Designing a minibinder for a Rhizobiaceae peptidase C39-like protein

How can a small helical protein cover an oily patch while also accommodating the charged side chains and exposed backbone around it? That is the problem posed by this site on a peptidase C39-like domain-containing protein from Rhizobiaceae.

Target sequence: MSPTPYRQGRLDSLCGIYALINGFVHARRHDPLRYFPTKRLFMTLVERMAKIRGDTSFCGDGIDYDEFRKLAKAACRFHREEGNQFELLSPKALLDQPYPKKASDDVARREWFRAASAIPDAAVILDINTPWMSHWSVLAGVDGDRLLLFDSNGMRGIAMASTQAFLVIRMMGTSPA

Starting binder: MDNEELQEEAAGVLFNFVLRKYGKSPESDKLRRLAKAIKSSKDKEKAMRAFMEELKRVDRRRR

Here is the predicted structure of the unmutated complex.
């Protein structure tokens, strides 16, 4: 019943595009019959990213946050044309409180992610950075100081401290009845 | 949906972008051959890696 993430395989520098697709999959996890044409979306996003960058270097360098936001907006437009309403939200728009930005405020940050992960029609897409890797993934839950992941490369979790930024998407109702 | 299908489509899109931006060249000819090889290869992961490595070389050369 629960969806599984698309796996990026050997396209390891395209984790951002996979994370965006998996973000939409996760956001609709409680409406599994809702269709969107994943292949066409994927191809659209690859081409769009090349146009945003002006070359194909993102295939080696990955996608930065500002570029990712542009890509996410394009994906939301694609979905709208397919009859699926998704919106990019600020942290305040998702919850009644802003995300605590200071790294020293770990308790409040953990609680924010826990509350956000419980929103049934939302997904948080994480910009993960450590000294050894840069990776985009989707928040699946919280376990202590670790964020659990709905991940295109099989990562099960990361330390909460490893994420500096994120995007929020939410599926809005096309009321079925 | 098969992740191999997405990989094949990505290679095609990226090859066409390189061709459109830089024109026909030894680099685009090699990328075309590597992209075609992905579809017909018995070892698609090896073929995709070869394509991605060549794409990375093309990008580095521009710097």
């Amino acid at each position: 019943m629960s969806p599984t993430p698309y796996r990026q395989g050997r396209l390891d520098s395209l984790c951002g595009i996979y994370a965006l697709i998996n973000g939409f999959v996760h956001a609709r996890r409680h409406d599994p019959l809702r269709y969107f044409p994943t292949k066409r979306l994927f191809m659209t996003l690859v081409e769009r990213m090349a146009k945003i960058r002006g070359d194909t270097s993102f295939c080696g360098d990955g996608i930065d946050y500002d570029e990712f936001r542009k890509l996410a907006k394009a994906a939301c437009r694609f979905h709208r044309e397919e009859g699926n309403q998704f919106e990019l939200l600020s942290p305040k728009a998702l919850l009644d409180q802003p995300y605590p930005k200071k790294a020293s405020d770990d308790v409040a940050r953990r609680e924010w992610f826990r509350a956000a992960s419980a929103i049934p029609d939302a997904a948080v897409i994480l910009d993960i950075n450590t000294p050894w890797m840069s990776h985009w993934s989707v928040l699946a839950g919280v376990d202590g100081d670790r964020l659990l992941l709905f991940d295109s490369n099989g990562m099960r979790g990361i330390a909460m401290a490893s994420t500096q930024a994120f995007l929020v998407i939410r599926m809005m109702g096309t009321s079925p009845a | 949906m098969d992740n191999e299908e997405l990989q094949e489509e990505a290679a095609g899109v990226l090859f066409n972008f390189v061709l459109r931006k830089y024109g026909k060249s030894p680099e685009s000819d090699k990328l075309r051959r590597l992209a075609k090889a992905i579809k017909s290869s018995k070892d698609k992961e090896k073929a995709m890696r070869a394509f991605m490595e060549e794409l990375k070389r093309v990008d580095r050369r521009r710097r």

The binder meets the site with its opening loop and its first and third helices. All structures and binding outcomes here come from a model rather than from measurement. Each trial edits the best design so far, called the parent, and is compared with it. Residues belong to the binder unless introduced as the target's.

1. Problem: M1 touches target Y6 and K39, E9 lies against target M43 and forms a salt bridge with target K39, and L55 rests on target T56 and C59. What happens with M1Y, E9Y and L55Y? Solution: A large predicted loss, and the parent stays. The model cannot place the binder reliably. Three aromatic rings may be too bulky, but no single edit can be blamed.

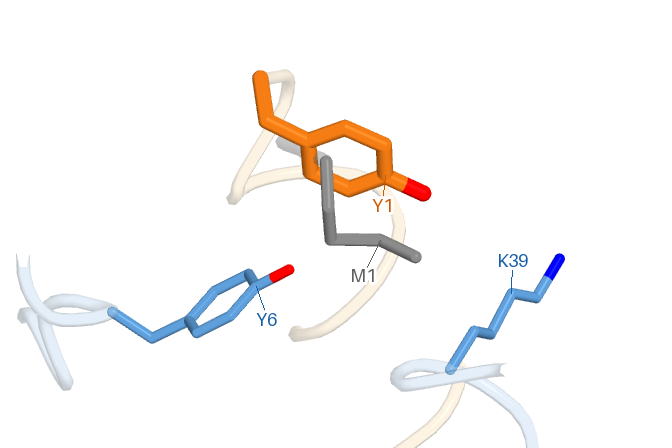
M1Y overlaid on the parent's pose near target Y6 and K39, with the old side chain gray, the new one orange and target residues blue. Only one of the repeated predictions is pictured each time, with dashes for its possible hydrogen bonds; only those that persist from model to model count as bonds in the text.

2. Problem: E9G removes the first-helix side chain that meets target M43 and pairs with target K39. How does the binder fare? Solution: It is more likely to bind, by the model, and becomes the parent. G9 only grazes those residues, and E5 also loses its salt bridge to target K39, while R49 replaces Q7 and M48 against target L11. These contacts do not explain the gain; perhaps a long side chain here hinders the seating of the helix.

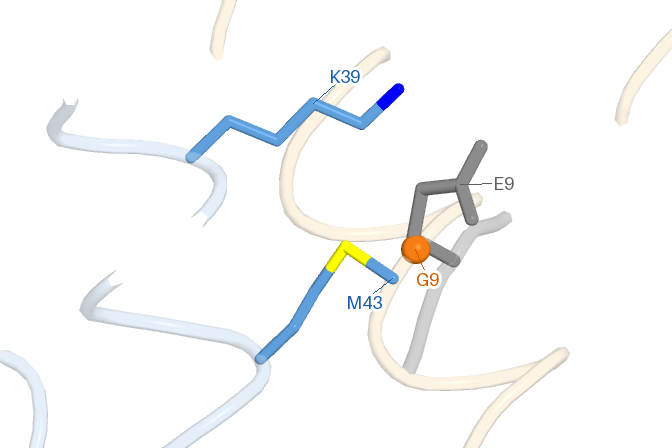
E9G beside target K39 and M43.

3. Problem: N3 touches target Y6 and hydrogen-bonds to the backbone of target R7, L6 sits against target Y6, K39 and F42, and G9 makes little contact. What follows from N3F, L6F and G9E? Solution: The result is a predicted loss. F3 lacks the hydrogen bond, although F6 adds target Y18 and T38 and E9 restores its salt bridge. Undoing the helpful glycine may account for some of the cost.

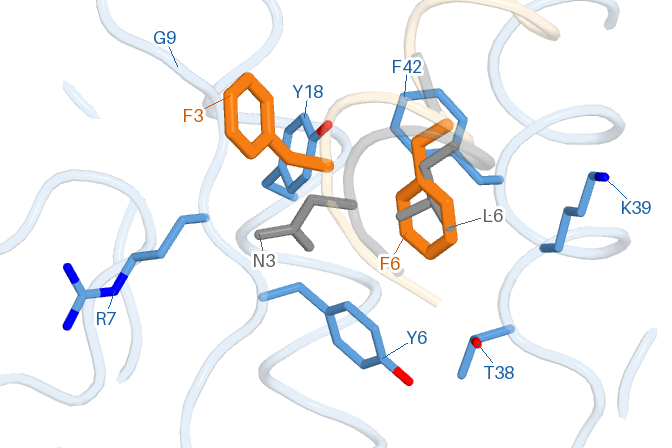
L6F and N3F among target Y6, R7, Y18, T38, K39 and F42.

4. Problem: G9 skims target K39 and M43, K21 hydrogen-bonds to the backbone of target G54, and D59 touches target S57 near the like-charged target D55. What do G9E, K21H and D59H do? Solution: They bring a large predicted loss, with no dependable bound arrangement. Histidine may lack the reach of lysine, though the three effects cannot be separated.

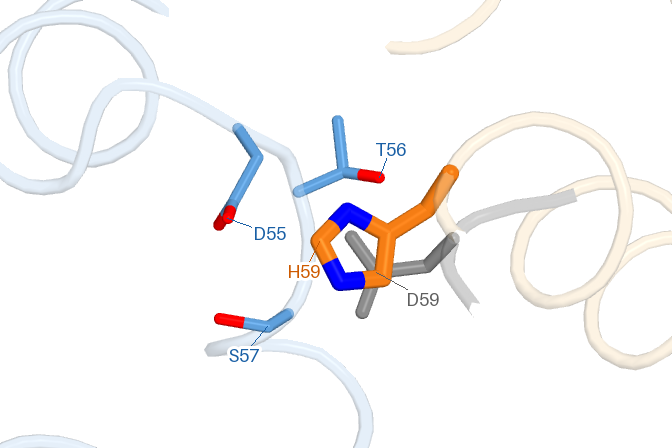
D59H near target D55, T56 and S57.

5. Problem: N3 holds the backbone of target R7, A10 faces target F42, and L55 covers target T56 and C59. How do N3D, A10F and L55Q compare? Solution: By the model, this variant is far less likely to bind, and its position is uncertain. Plausibly the ring crowds the first helix against the target, or glutamine weakens a nonpolar contact on the third.

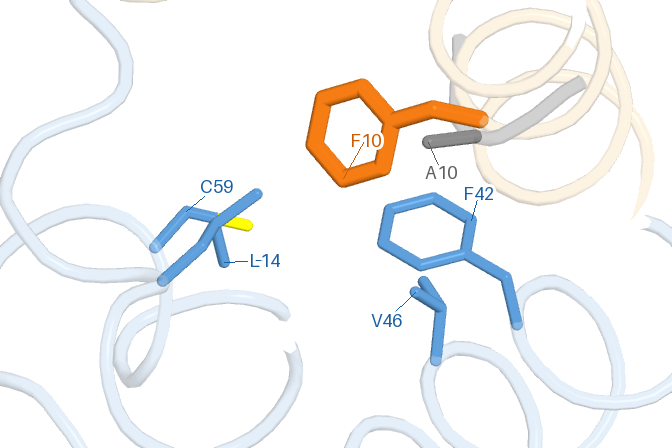
A10F with target L14, F42, V46 and C59.

6. Problem: M1 touches target Y6, Y22 brushes target D55, and K24, in a loop, has no lasting partner on the target. What comes of M1Y, Y22H and K24D? Solution: A predicted gain, so all three are carried forward. Y1 reaches target T4 as well as Y6, while H22 and D24 make no stable contact. Elsewhere, F17 gains target K51 and D59 bonds to the backbone of target T56, although L55 leaves target C59. Either the broader ring or these indirect shifts could be responsible.

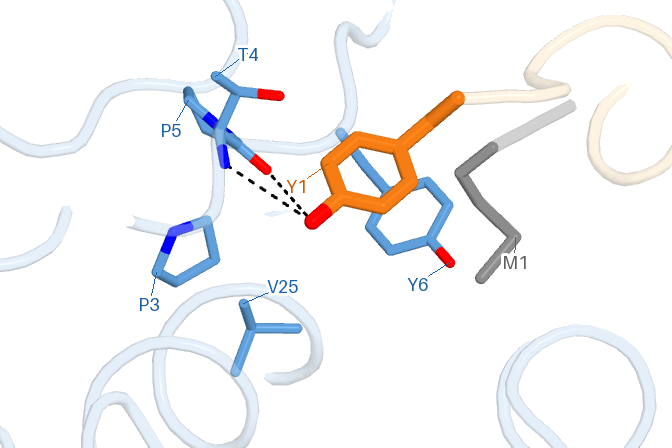
M1Y beside target P3, T4, P5 and Y6.

7. Problem: G9 lies near target K39 and M43, K21 bonds to target G54, and E45 forms a salt bridge with target R10. What is the effect of G9R, K21R and E45P? Solution: The predicted loss is large, and no convincing complex forms. Proline removes a charge and may distort the third helix, while R9 could be repelled by target K39.

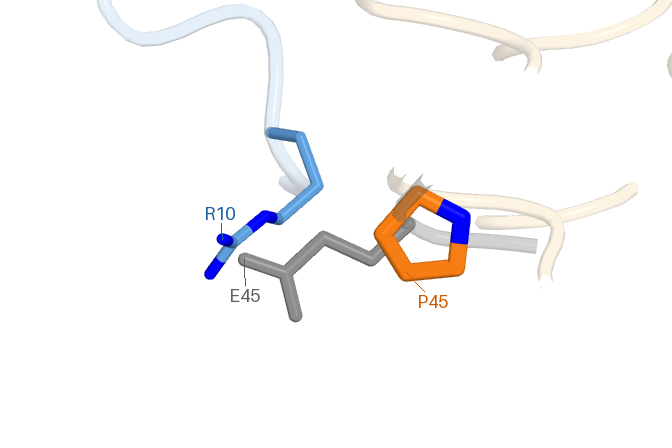
E45P opposite target R10.

8. Problem: D59 now hydrogen-bonds to target T56 but sits against the negatively charged target D55. What does D59M do alone? Solution: It makes the binder far less likely to bind, by the model, which finds no clear placement. Methionine removes the like-charge pairing but cannot replace aspartate's hydrogen bonds, suggesting that the short polar group is worth more than the repulsion costs.

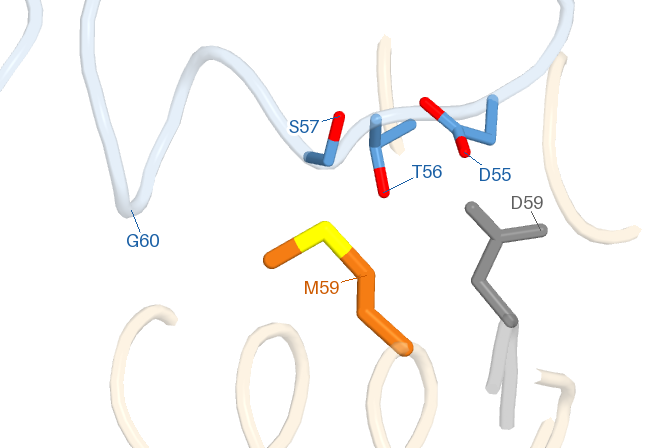
D59M near target D55, T56, S57 and G60.

9. Problem: The methyl group of A10 rests on target F42. How does the slightly larger side chain of A10T fare? Solution: It gives a predicted loss. T10 touches target V46 instead, and L6 loses target T38. Space here seems limited, so a branched, polar side chain may nudge the helix aside.

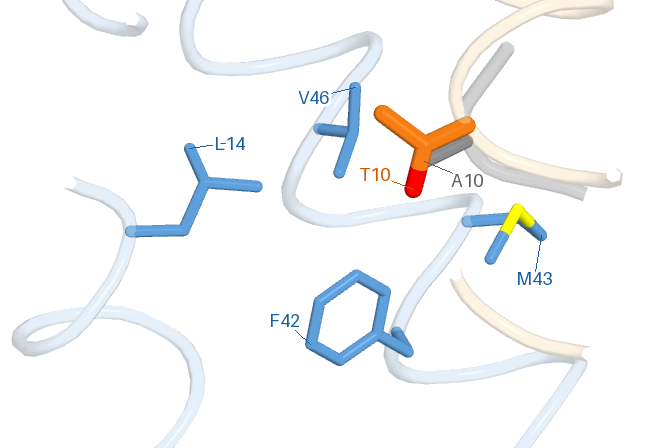
A10T among target L14, F42, M43 and V46.

10. Problem: D2 in the opening loop, and K36 and I38 in the second helix, have no consistent contact with the target. What happens with D2M, K36E and I38V? Solution: The model gives a predicted gain, and this variant becomes the parent. M2 settles against target G9, N3 now bonds backbone to backbone with target R7, Q7 hydrogen-bonds to target Y18, and L55 regains target C59. A better-seated loop is a plausible cause, though the second-helix edits may contribute.

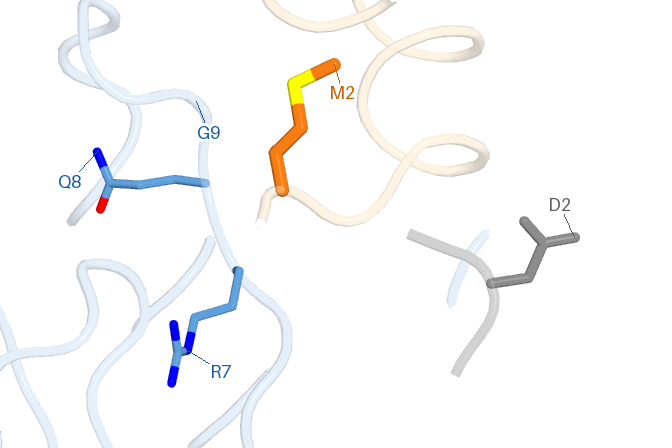
D2M near target R7, Q8 and G9, with the earlier binder overlaid on the variant's pose.

11. Problem: F17 spreads over target A50, K51, G54, D55 and T56, K21 bonds to target G54, and D59 touches target S57. What do F17Q, K21Y and D59Y bring? Solution: A large predicted loss, with the binder's position unresolved. Glutamine probably cannot replace the broad face of the ring, and the tyrosines remove two charged groups at the rim. Any of these changes could matter.

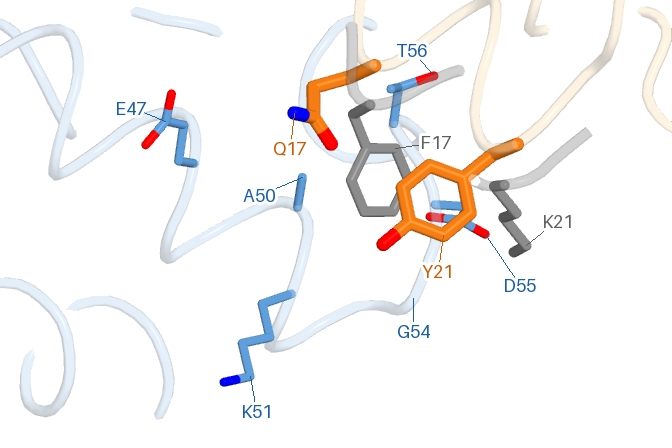
F17Q and K21Y with target E47, A50, K51, G54, D55 and T56.

12. Problem: V13 nestles against M43, V46 and E47 on a target helix. What does V13F do? Solution: Binding becomes far less likely, by the model, and no trustworthy complex emerges. The ring is probably too large for a spot where two helices meet closely.

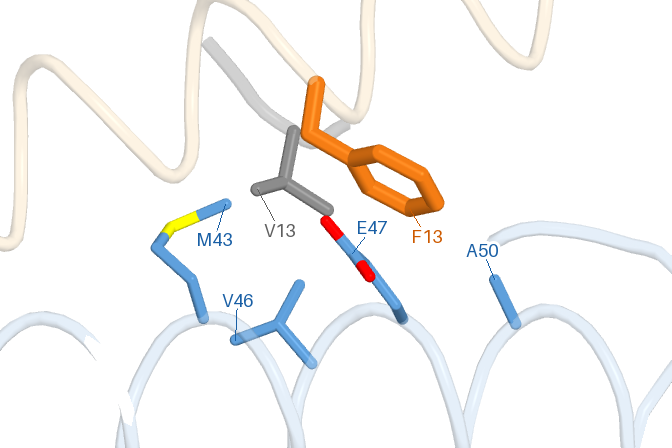
V13F against target M43, V46, E47 and A50.

13. Problem: M2 touches target G9, L6 sits among target Y6, Y18, T38, K39 and F42, and the binder's G9 grazes target K39 and M43. How do M2W, L6I and G9Y fare? Solution: Together they cause a large predicted loss. W2 reaches target Y6, Y18, T38 and K39, I6 keeps only target K39 and F42, and Y9 meets target M43. The bonds from N3 to target R7 and from Q7 to target Y18 vanish. Tryptophan seems to take over part of leucine's place at the expense of the loop's alignment.

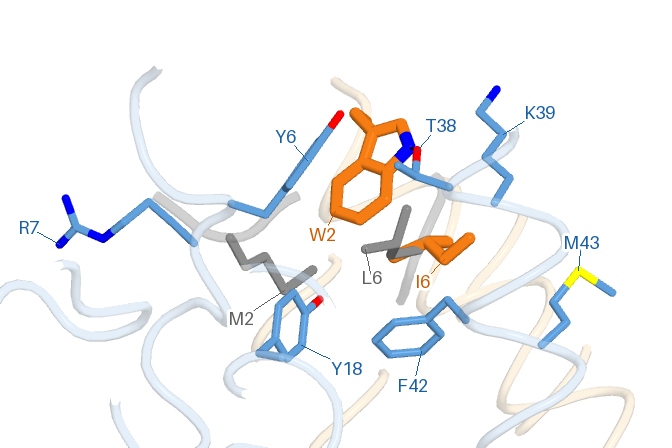
L6I and M2W among target Y6, R7, Y18, T38, K39 and F42.

14. Problem: The binder's L14 contacts target V46, T56, F58 and C59. What follows from L14F? Solution: There is a large predicted loss. F14 keeps the same neighbours and D59 gains hydrogen bonds to target T56, but Q7, F17 and L55 lose target Y18, K51 and C59, respectively. The rigid ring may fit only by shifting the rest of the interface.

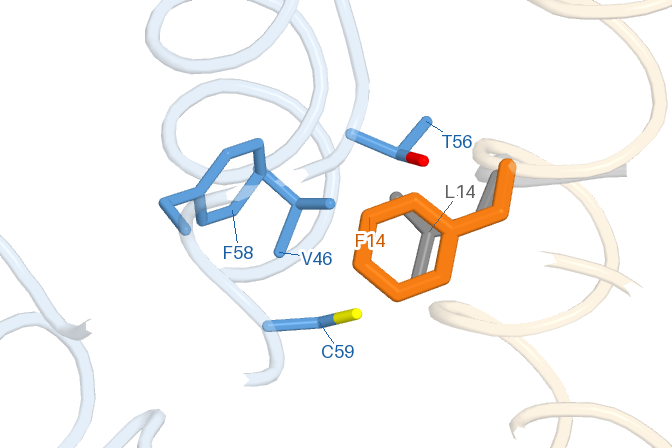
L14F with target V46, T56, F58 and C59.

15. Problem: N3 pairs with the backbone of target R7, L6 lies among target Y6, Y18 and F42, and V13 meets target M43, V46 and E47. What comes of N3E, L6F and V13I? Solution: The variant is far less likely to bind, by the model. F6 and I13 keep their predecessors' partners, but E3 lacks the backbone bond, Q7 loses target Y18, and the salt bridge from R20 to target E47 breaks. Extra bulk may be displacing the surrounding polar contacts.

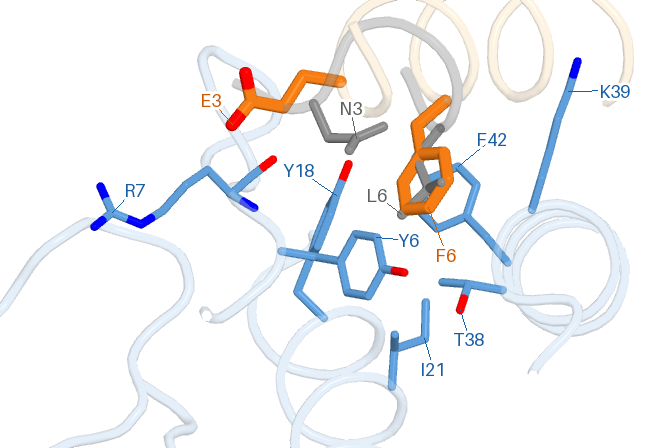
L6F and N3E near target Y6, R7, Y18, T38, K39 and F42.

16. Problem: L6 touches target K39 and the nearby aromatic rings, K21 bonds to target G54, and D59 rests on target S57. What is the effect of L6K, K21E and D59E? Solution: A large predicted loss leaves the binder without a reliable position. K6 would bring a positive charge into a largely nonpolar hollow beside a target lysine, and E21 cannot donate a hydrogen bond to a backbone carbonyl. Both are plausible causes.

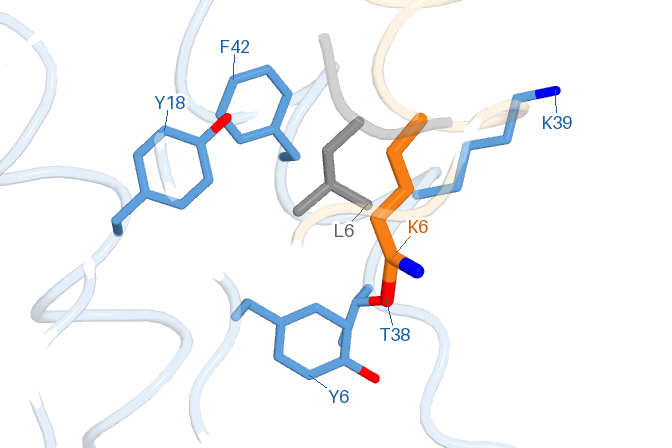
L6K among target Y6, Y18, T38, K39 and F42.

17. Problem: Y1 now only brushes target R7, A10 faces target F42, and V13 meets target M43, V46 and E47. What happens with Y1E, A10L and V13L? Solution: The model finds the variant far less likely to bind and cannot settle its placement. The leucines probably crowd the helix contact, in keeping with the single edits at positions 10 and 13.

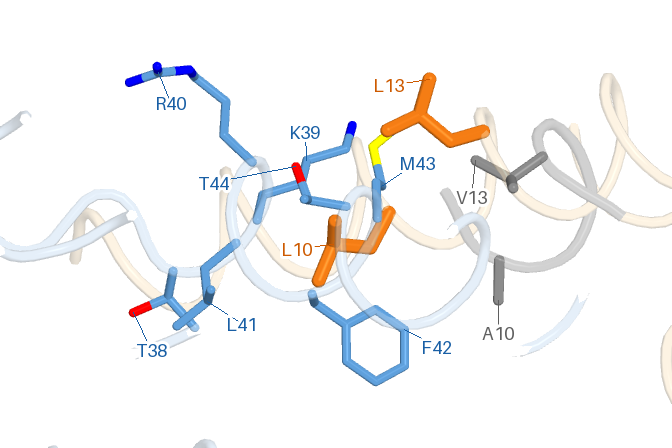
A10L and V13L overlaid on the parent's pose near target K39, F42 and M43.

The best design overall comes from trial 10. It carries M1Y, D2M, E9G, Y22H, K24D, K36E and I38V, and shows a large predicted gain over the start, with a confidently modelled interface.

Final binder: YMNEELQEGAAGVLFNFVLRKHGDSPESDKLRRLAEAVKSSKDKEKAMRAFMEELKRVDRRRR

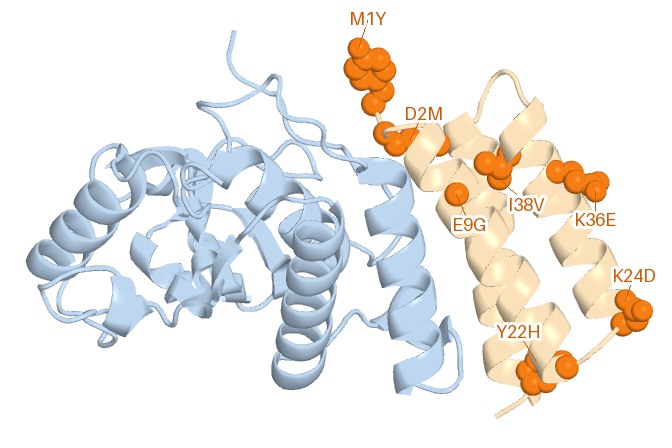
The whole final complex, with the target pale blue, the binder pale orange and side chains that differ from the start as orange spheres.

The predictions favor a closely fitted nonpolar stripe along the first helix: leucine at 6 among target Y6, Y18 and F42, alanine at 10 over target F42, valine at 13 against target M43 and V46, and leucine at 14 by target F58 and C59. Single edits argue against enlarging positions 10, 13 and 14, and favor glycine over glutamate at 9 despite the lost salt bridge. F17, M52 and L55 extend the modelled packing, though none is tested alone.

Around this stripe, the favored design keeps polar links from N3 to the backbone of target R7, Q7 to target D12 and Y18, R20 to target E47, and K21 to the backbone of target G54. Aspartate is preferred to methionine at 59, even beside target D55. Y1 and M2 accompany predicted gains, but only in combination with other edits. What the predictions most clearly discourage is adding bulk at the centre of the interface or trading D59 for an oily side chain.